Designing a minibinder against a DUF1934 protein

A binding site built largely from beta strands poses a mixed chemical problem when aromatic rings and methionines lie among charged side chains. A partner has to cover the nonpolar groups without stranding the charges away from water. Such was the site on this target, a DUF1934 domain-containing protein from Bacillaceae.

Target sequence: MRQTKIPVWIEMNTAITEEDDTEYTTLKAAGTYSANGGLTVVNFTEESEEVGETKTLITITGDKVSIKRSGGFEMKQVFIKNQPTENVYRHPYGTMHMETSTHAMTFSPLTTGSPAELTISYTVTLNQAQSRRHALTLRVQEESNG

Starting minibinder, 90 residues: LEIDGYEVKIKRPGDPDKIISEKDLTEKEKKLLKVVAKEAVKVLKKIKNAEAIIIPILLQDIKGAMLFAEDLDTGERKLFIFTDKGKLIN

All structures and binding outcomes here were computer predictions, not measurements. Each mutant was built from and compared with the current lead, initially the starting design, and every mutation was in the binder.

Predicted affinity following Gly14 to Phe and Ile55 to Gln was about unchanged. The new loop ring lay against target Glu50, Val51 and Gly52, replacing a backbone hydrogen bond to Val51, while Gln55 gave up the strand's contact with target His91 and Tyr93. Gains and losses may have cancelled, and neither mutation was kept.

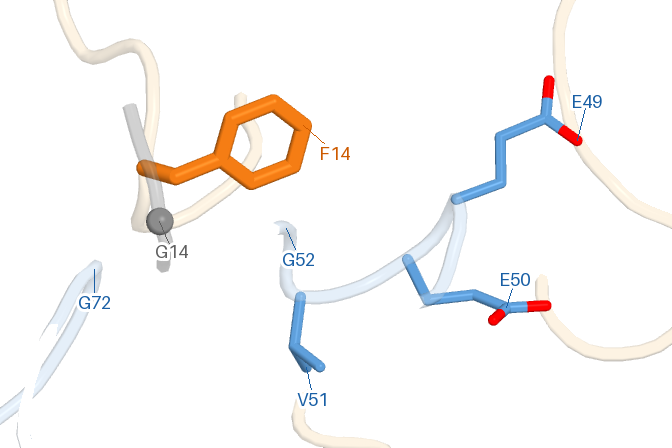
Gly14 to Phe, with the old residue gray, the new one orange, and target residues including Glu50, Val51 and Gly52 blue. The close-ups each come from a single predicted structure, whose polar contacts are dashed; the text follows the consensus of the predictions, so the two can differ.

In the mutant with Glu29 to Ala and Gln60 to Arg, modelled binding was preserved. Ala29, in the first helix, let go of target Glu50. Arg60 exchanged hydrogen bonds to target Met12, Thr14 and Thr25 for a salt bridge with target Glu46, perhaps offset by repulsion from target Arg69. The current lead stood.

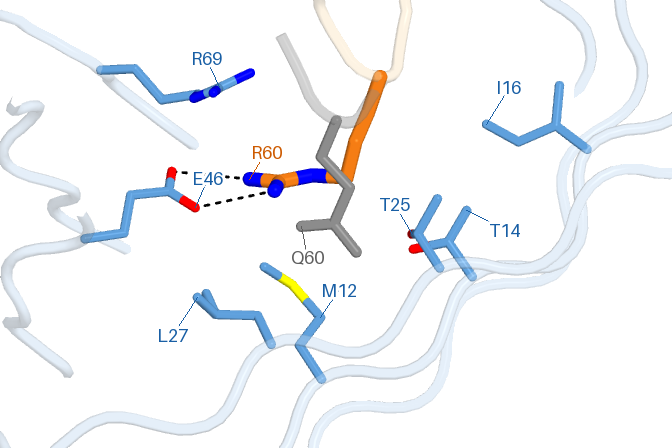
Gln60 to Arg among target Met12, Thr14, Thr25, Glu46 and Arg69.

After Asp61 to Glu and Lys63 to Asn, computed affinity was level with the current lead, which was retained. The longer acid kept the salt bridge to target Arg69 and reached target Met75 and Gln77. Asn63 lost the bridge to target Glu23, suggesting that this bridge was dispensable or compensated for.

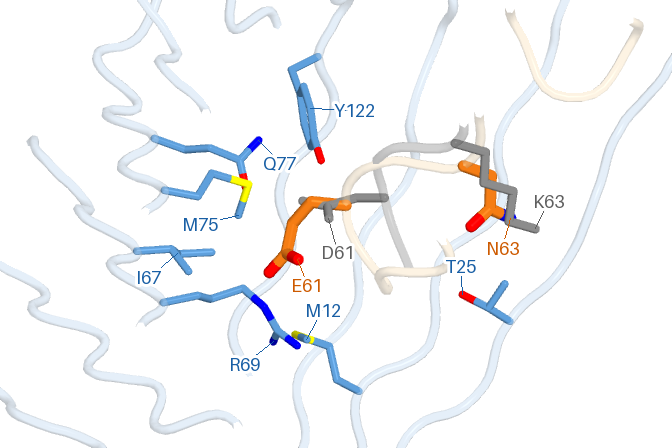
Asp61 to Glu and Lys63 to Asn near target Thr25, Arg69, Met75 and Gln77.

The binder bearing Pro13 to Ala and Leu58 to Ala was predicted to hold the target about as well as the current lead. Ala13 only grazed target Phe73, on which proline had rested, but Ala58 still met target Glu50. Neither larger side chain seemed essential, though the alanines were not adopted.

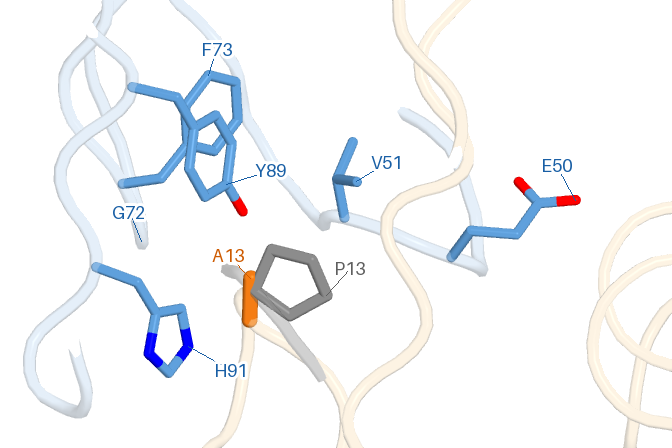
Pro13 to Ala beside target Gly72, Phe73, Tyr89 and His91.

With Glu29 to Phe and Met66 to Glu, predicted affinity was compromised, and the pair was dropped. The mutant could not be placed reliably on the target, so its contacts were unknown. Glu29 had touched target Glu50, and Met66 had lain against target Tyr89, His91 and Gly94, where burying a carboxylate would plausibly be costly.

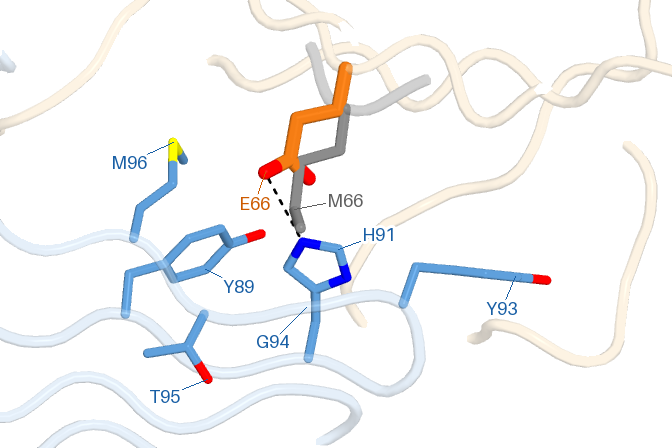
Met66 to Glu with target Tyr89, His91, Gly94 and Met96.

Lys11 to Leu with Asp24 to Ser did not appreciably alter computed binding and was not kept. Leucine still leaned on target Tyr93 but could not supply lysine's hydrogen bond, which therefore appeared to matter little. Binder Asp24 had only brushed target Glu49, leaving little for serine to lose.

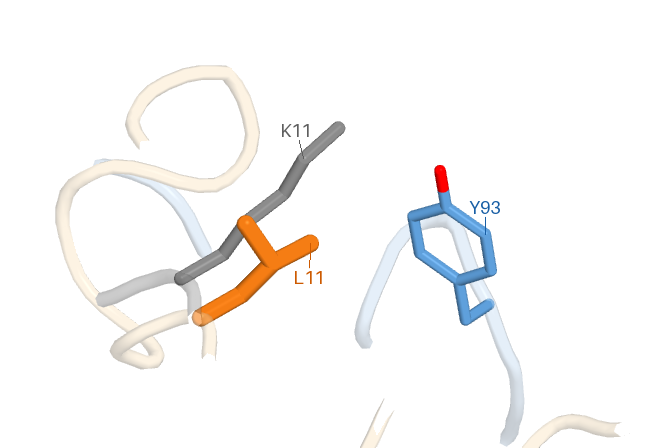
Lys11 to Leu next to target Tyr93.

Expected affinity following Asp61 to Asn and Thr83 to Ser came out much the same. The neutral amide traded the salt bridge with target Arg69 for a hydrogen bond to target Gln77, and Ser83 retained only faint contact with target Gln130. A charge at binder position 61 thus seemed optional. The current lead remained.

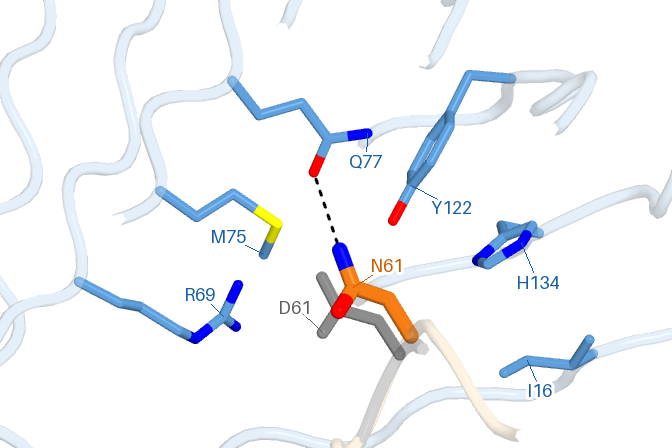
Asp61 to Asn near target Arg69, Met75 and Gln77.

The mutant combining Lys11 to Leu and Ile89 to His preserved predicted binding without displacing the current lead. Leu11 again rested on target Tyr93. His89 lost touch with target Ala129 but stayed against target Leu126 and hydrogen bonded to the backbone of target Asn127, so this loop position apparently accepted a polar ring.

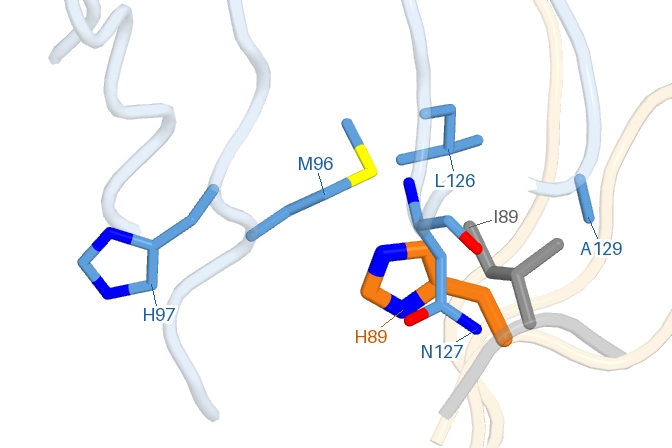
Ile89 to His beside target Leu126, Asn127 and Ala129.

After Glu29 to Asp and Thr83 to Ala, the binder showed a large loss in predicted affinity and was discarded. No dependable model of the complex emerged. The original residues had touched target Glu50 and Gln130, respectively, but Ala29 and Ser83 had lost or weakened those contacts without evident harm, so the contacts did not explain the drop.

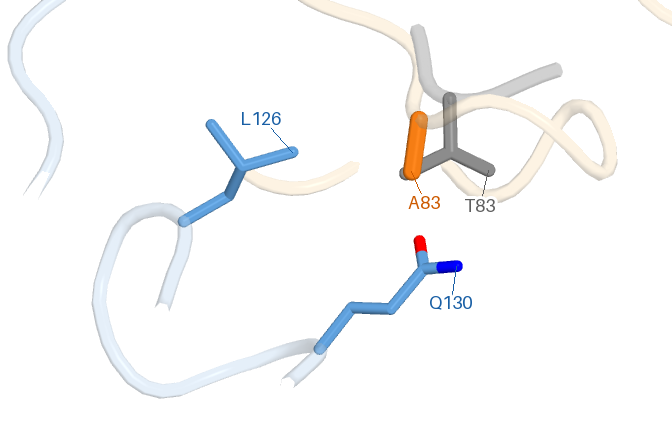
Thr83 to Ala with target Leu126 and Gln130.

The binder carrying Arg12 to Lys and Phe68 to Tyr was expected to bind about as well as the current lead. Lys12 kept the hydrogen bond to the backbone of target Glu49, though not arginine's broader contact, and Tyr68 stayed on target Tyr93. Both mutations conserved the side chain's character, and neither was carried forward.

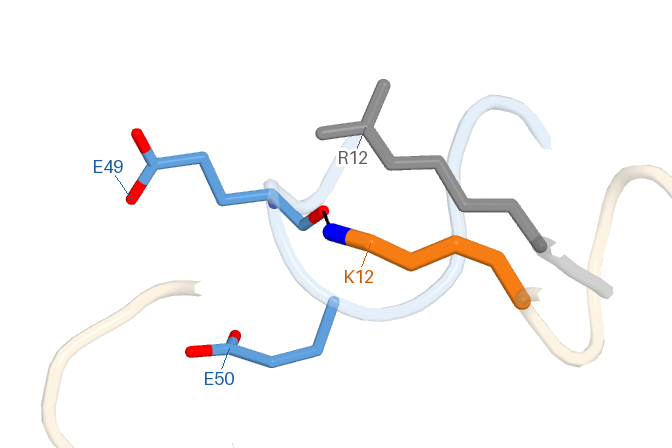
Arg12 to Lys near target Glu49 and Glu50.

With Gly14 to Ser and Lys85 to Arg, predicted affinity improved, and this mutant became the current lead. Lys85 had scarcely reached target Glu18, whereas arginine formed a salt bridge with it, despite the nearby positive charge of target Arg132. Ser14 lost glycine's backbone hydrogen bond and only skimmed target Val51, Gly52 and Gly72. Arginine's longer reach offered a plausible explanation, but neither mutation was tested alone.

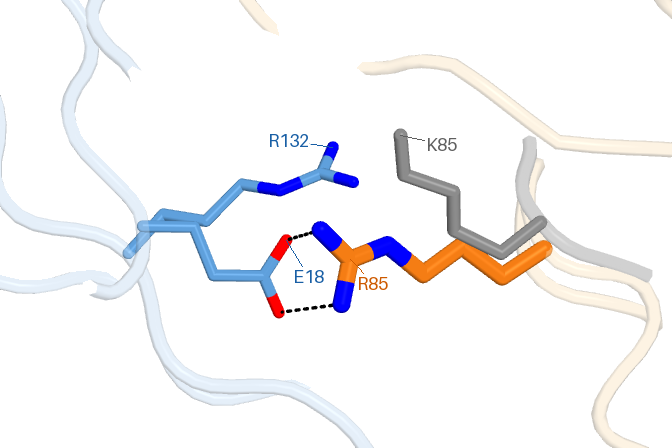
Lys85 to Arg with target Glu18 and Arg132.

In this new background, Lys28 to Arg and Val41 to Pro boosted modelled binding, and both were kept. Both lay in the first helix, where residue 28 grazed target Glu50 before and after, and residue 41 had no lasting target contact. The contacts did not account for the gain, although proline, which interrupts helices, might have adjusted the binder's own shape.

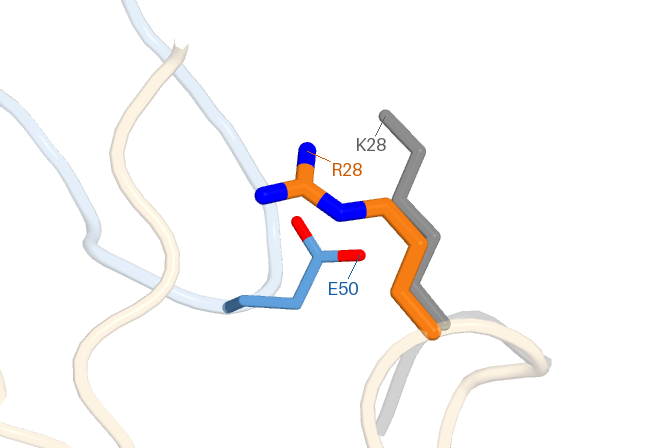
Lys28 to Arg beside target Glu50.

Computed affinity following Pro13 to Ser and Lys87 to Arg turned out lower, and the pair was set aside. Ser13 kept proline's contact in the current lead, with target Gly72, and added a hydrogen bond to target His91, while Arg87 largely withdrew from target Ala129. A looser loop or the weaker packing may have outweighed the new bond, though alanine had earlier replaced this proline without evident cost.

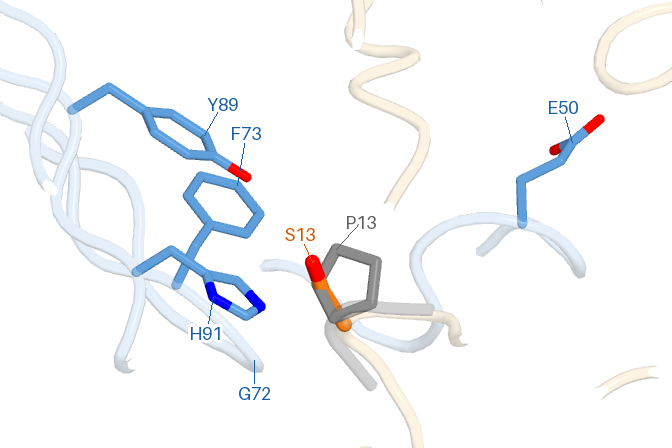
Pro13 to Ser near target Gly72, Phe73 and His91.

In the mutant with Glu29 to Asp and Met66 to Lys, predicted binding was greatly diminished, and the current lead stood. Asp29 hardly reached target Glu50. Lys66 hydrogen bonded to target His91 and the backbone of target Tyr93 and Thr95, but lost methionine's contact with target Tyr89. Both charges at binder position 66 had now accompanied losses, suggesting a nonpolar preference. Each came with a mutation at position 29, however, and Asp29 had also appeared in another large loss.

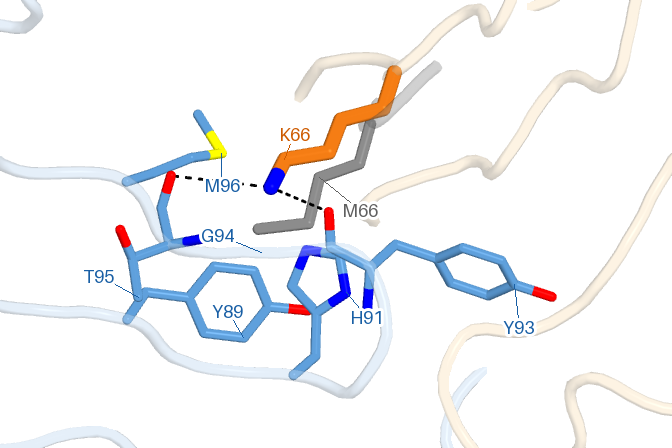
Met66 to Lys among target Tyr89, His91, Tyr93 and Thr95.

After Lys11 to Phe and Arg12 to His, modelled affinity fell far below that of the current lead, and neither mutation was kept. Phe11 touched target Tyr93 without lysine's hydrogen bond, much as the tolerated leucine had. Arg12 had lain along target Glu49 and Glu50, forming a salt bridge with the former, whereas His12 turned to target Val51 and His91. Leaving that acidic loop may have been costly, as may phenylalanine's bulk.

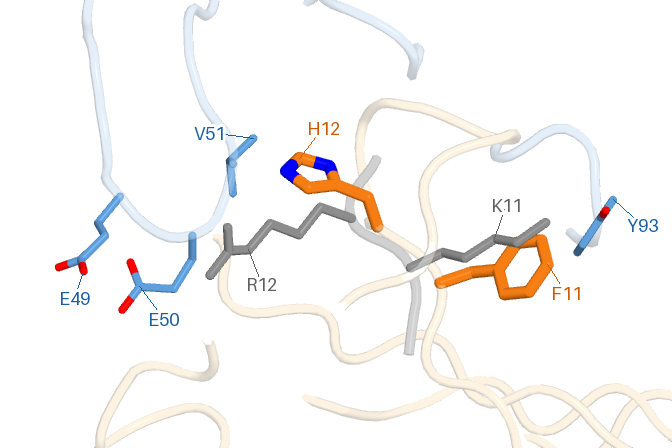
Arg12 to His and Lys11 to Phe with target Glu49, Glu50, Val51 and Tyr93.

The binder bearing Pro13 to Leu and Ser14 to Asp was predicted to stick less well than the current lead and was dropped. Leu13 moved from target Gly72 to Val51, Phe73 and His91, and Asp14 pressed closer to target Val51 and Gly52. Meanwhile binder Ile55 lost target His91, and binder Ile57 lost target Tyr89 and Met96. The loop's gains seemed to come at the strand's expense.

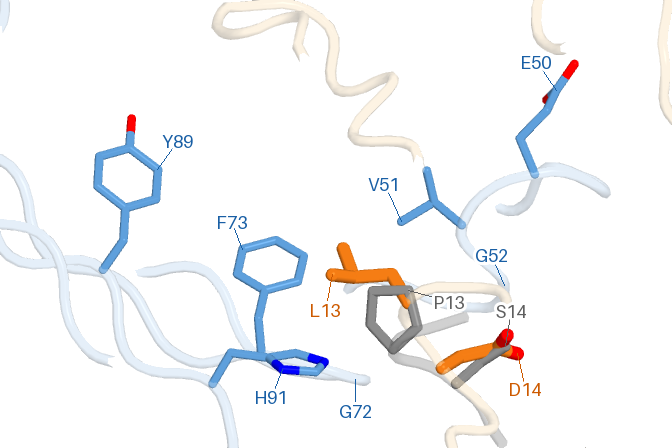
Pro13 to Leu and Ser14 to Asp near target Val51, Gly52, Phe73 and His91.

With Leu59 to Met and Ile62 to Thr, expected affinity was severely compromised, so the current lead remained. Met59 kept leucine's partners, target Val51, Phe73 and Tyr89. Thr62 held target Met75 but lost target Met98, and binder Ile57 slipped from target Met96. A smaller, polar side chain probably suited these methionines poorly, although the flexibility of Met59 could also have contributed.

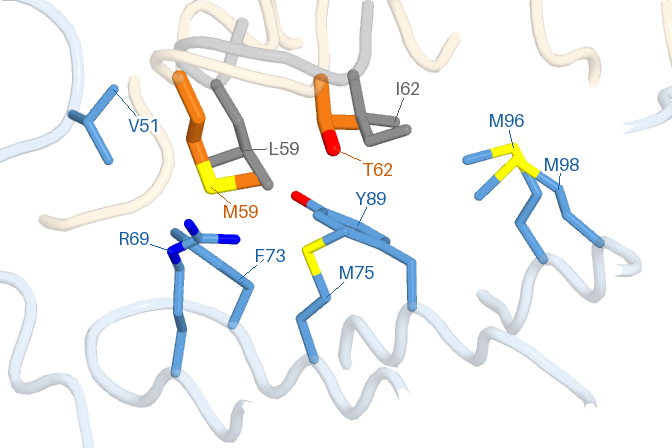
Leu59 to Met and Ile62 to Thr among target Phe73, Met75, Tyr89 and Met98.

Arg28 to Glu with Phe68 to His boosted predicted binding, and both were adopted. Glu28, like arginine, only brushed target Glu50, and His68 kept a ring against target Tyr93, while binder Gln60 lost its hydrogen bond to target Thr25. These contacts left the improvement unexplained.

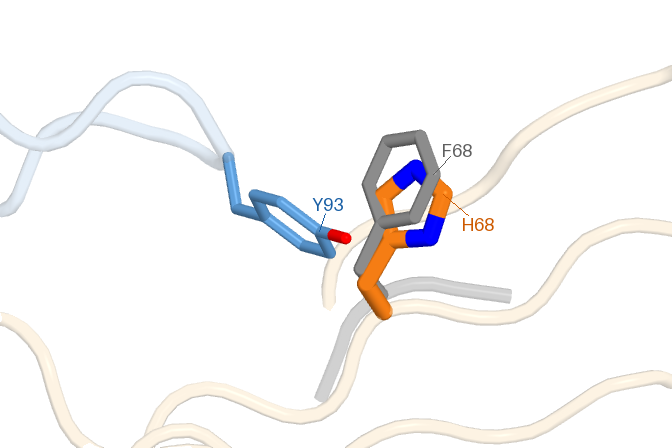
Phe68 to His against target Tyr93.

That mutant was the best design overall, with a confidently modelled interface and far better predicted binding than the start. It carried Gly14 to Ser, Lys28 to Glu (by way of Arg), Val41 to Pro, Phe68 to His and Lys85 to Arg.

Final sequence: LEIDGYEVKIKRPSDPDKIISEKDLTEEEKKLLKVVAKEAPKVLKKIKNAEAIIIPILLQDIKGAMLHAEDLDTGERKLFIFTDRGKLIN

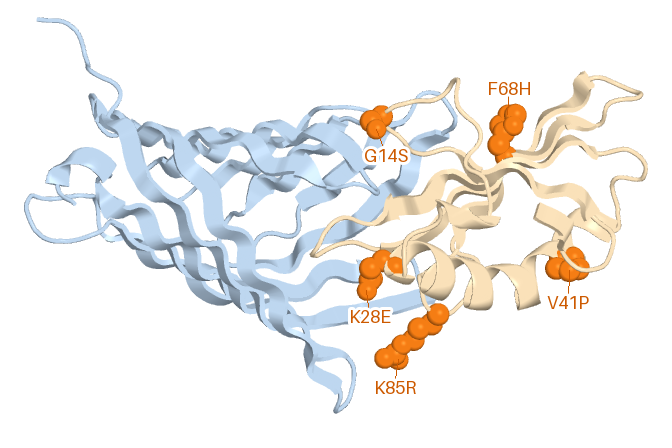
The final complex, with the target pale blue, the binder pale orange and side chains that differ from the start as orange spheres.

The predictions favored a nonpolar center, with binder Ile57, Leu59, Ile62 and Met66 covering target Val51, Phe73, Met75, Tyr89, Met96 and Met98. Beside it, target Tyr93 was met by binder Ile53, Ile55 and a ring at position 68, histidine in the best design. At the rim they favored Arg or Lys at binder position 12, by target Glu49, and Arg at 85, which finally bridged to target Glu18 and Asp21. Binder Ser14 ended up hydrogen bonded to the backbone of target Val51. Binder Asp61 and Asp84 paired with target Arg69 and Arg132, although position 61 also accepted Glu or Asn.

Because mutations came in pairs, the cautions were provisional. The predictions favored binders that avoided a charge at 66, Asp at 29, Met at 59 with Thr at 62, and Phe at 11 with His at 12. They also favored keeping Pro13 over adding loop contacts there at the cost of packing elsewhere.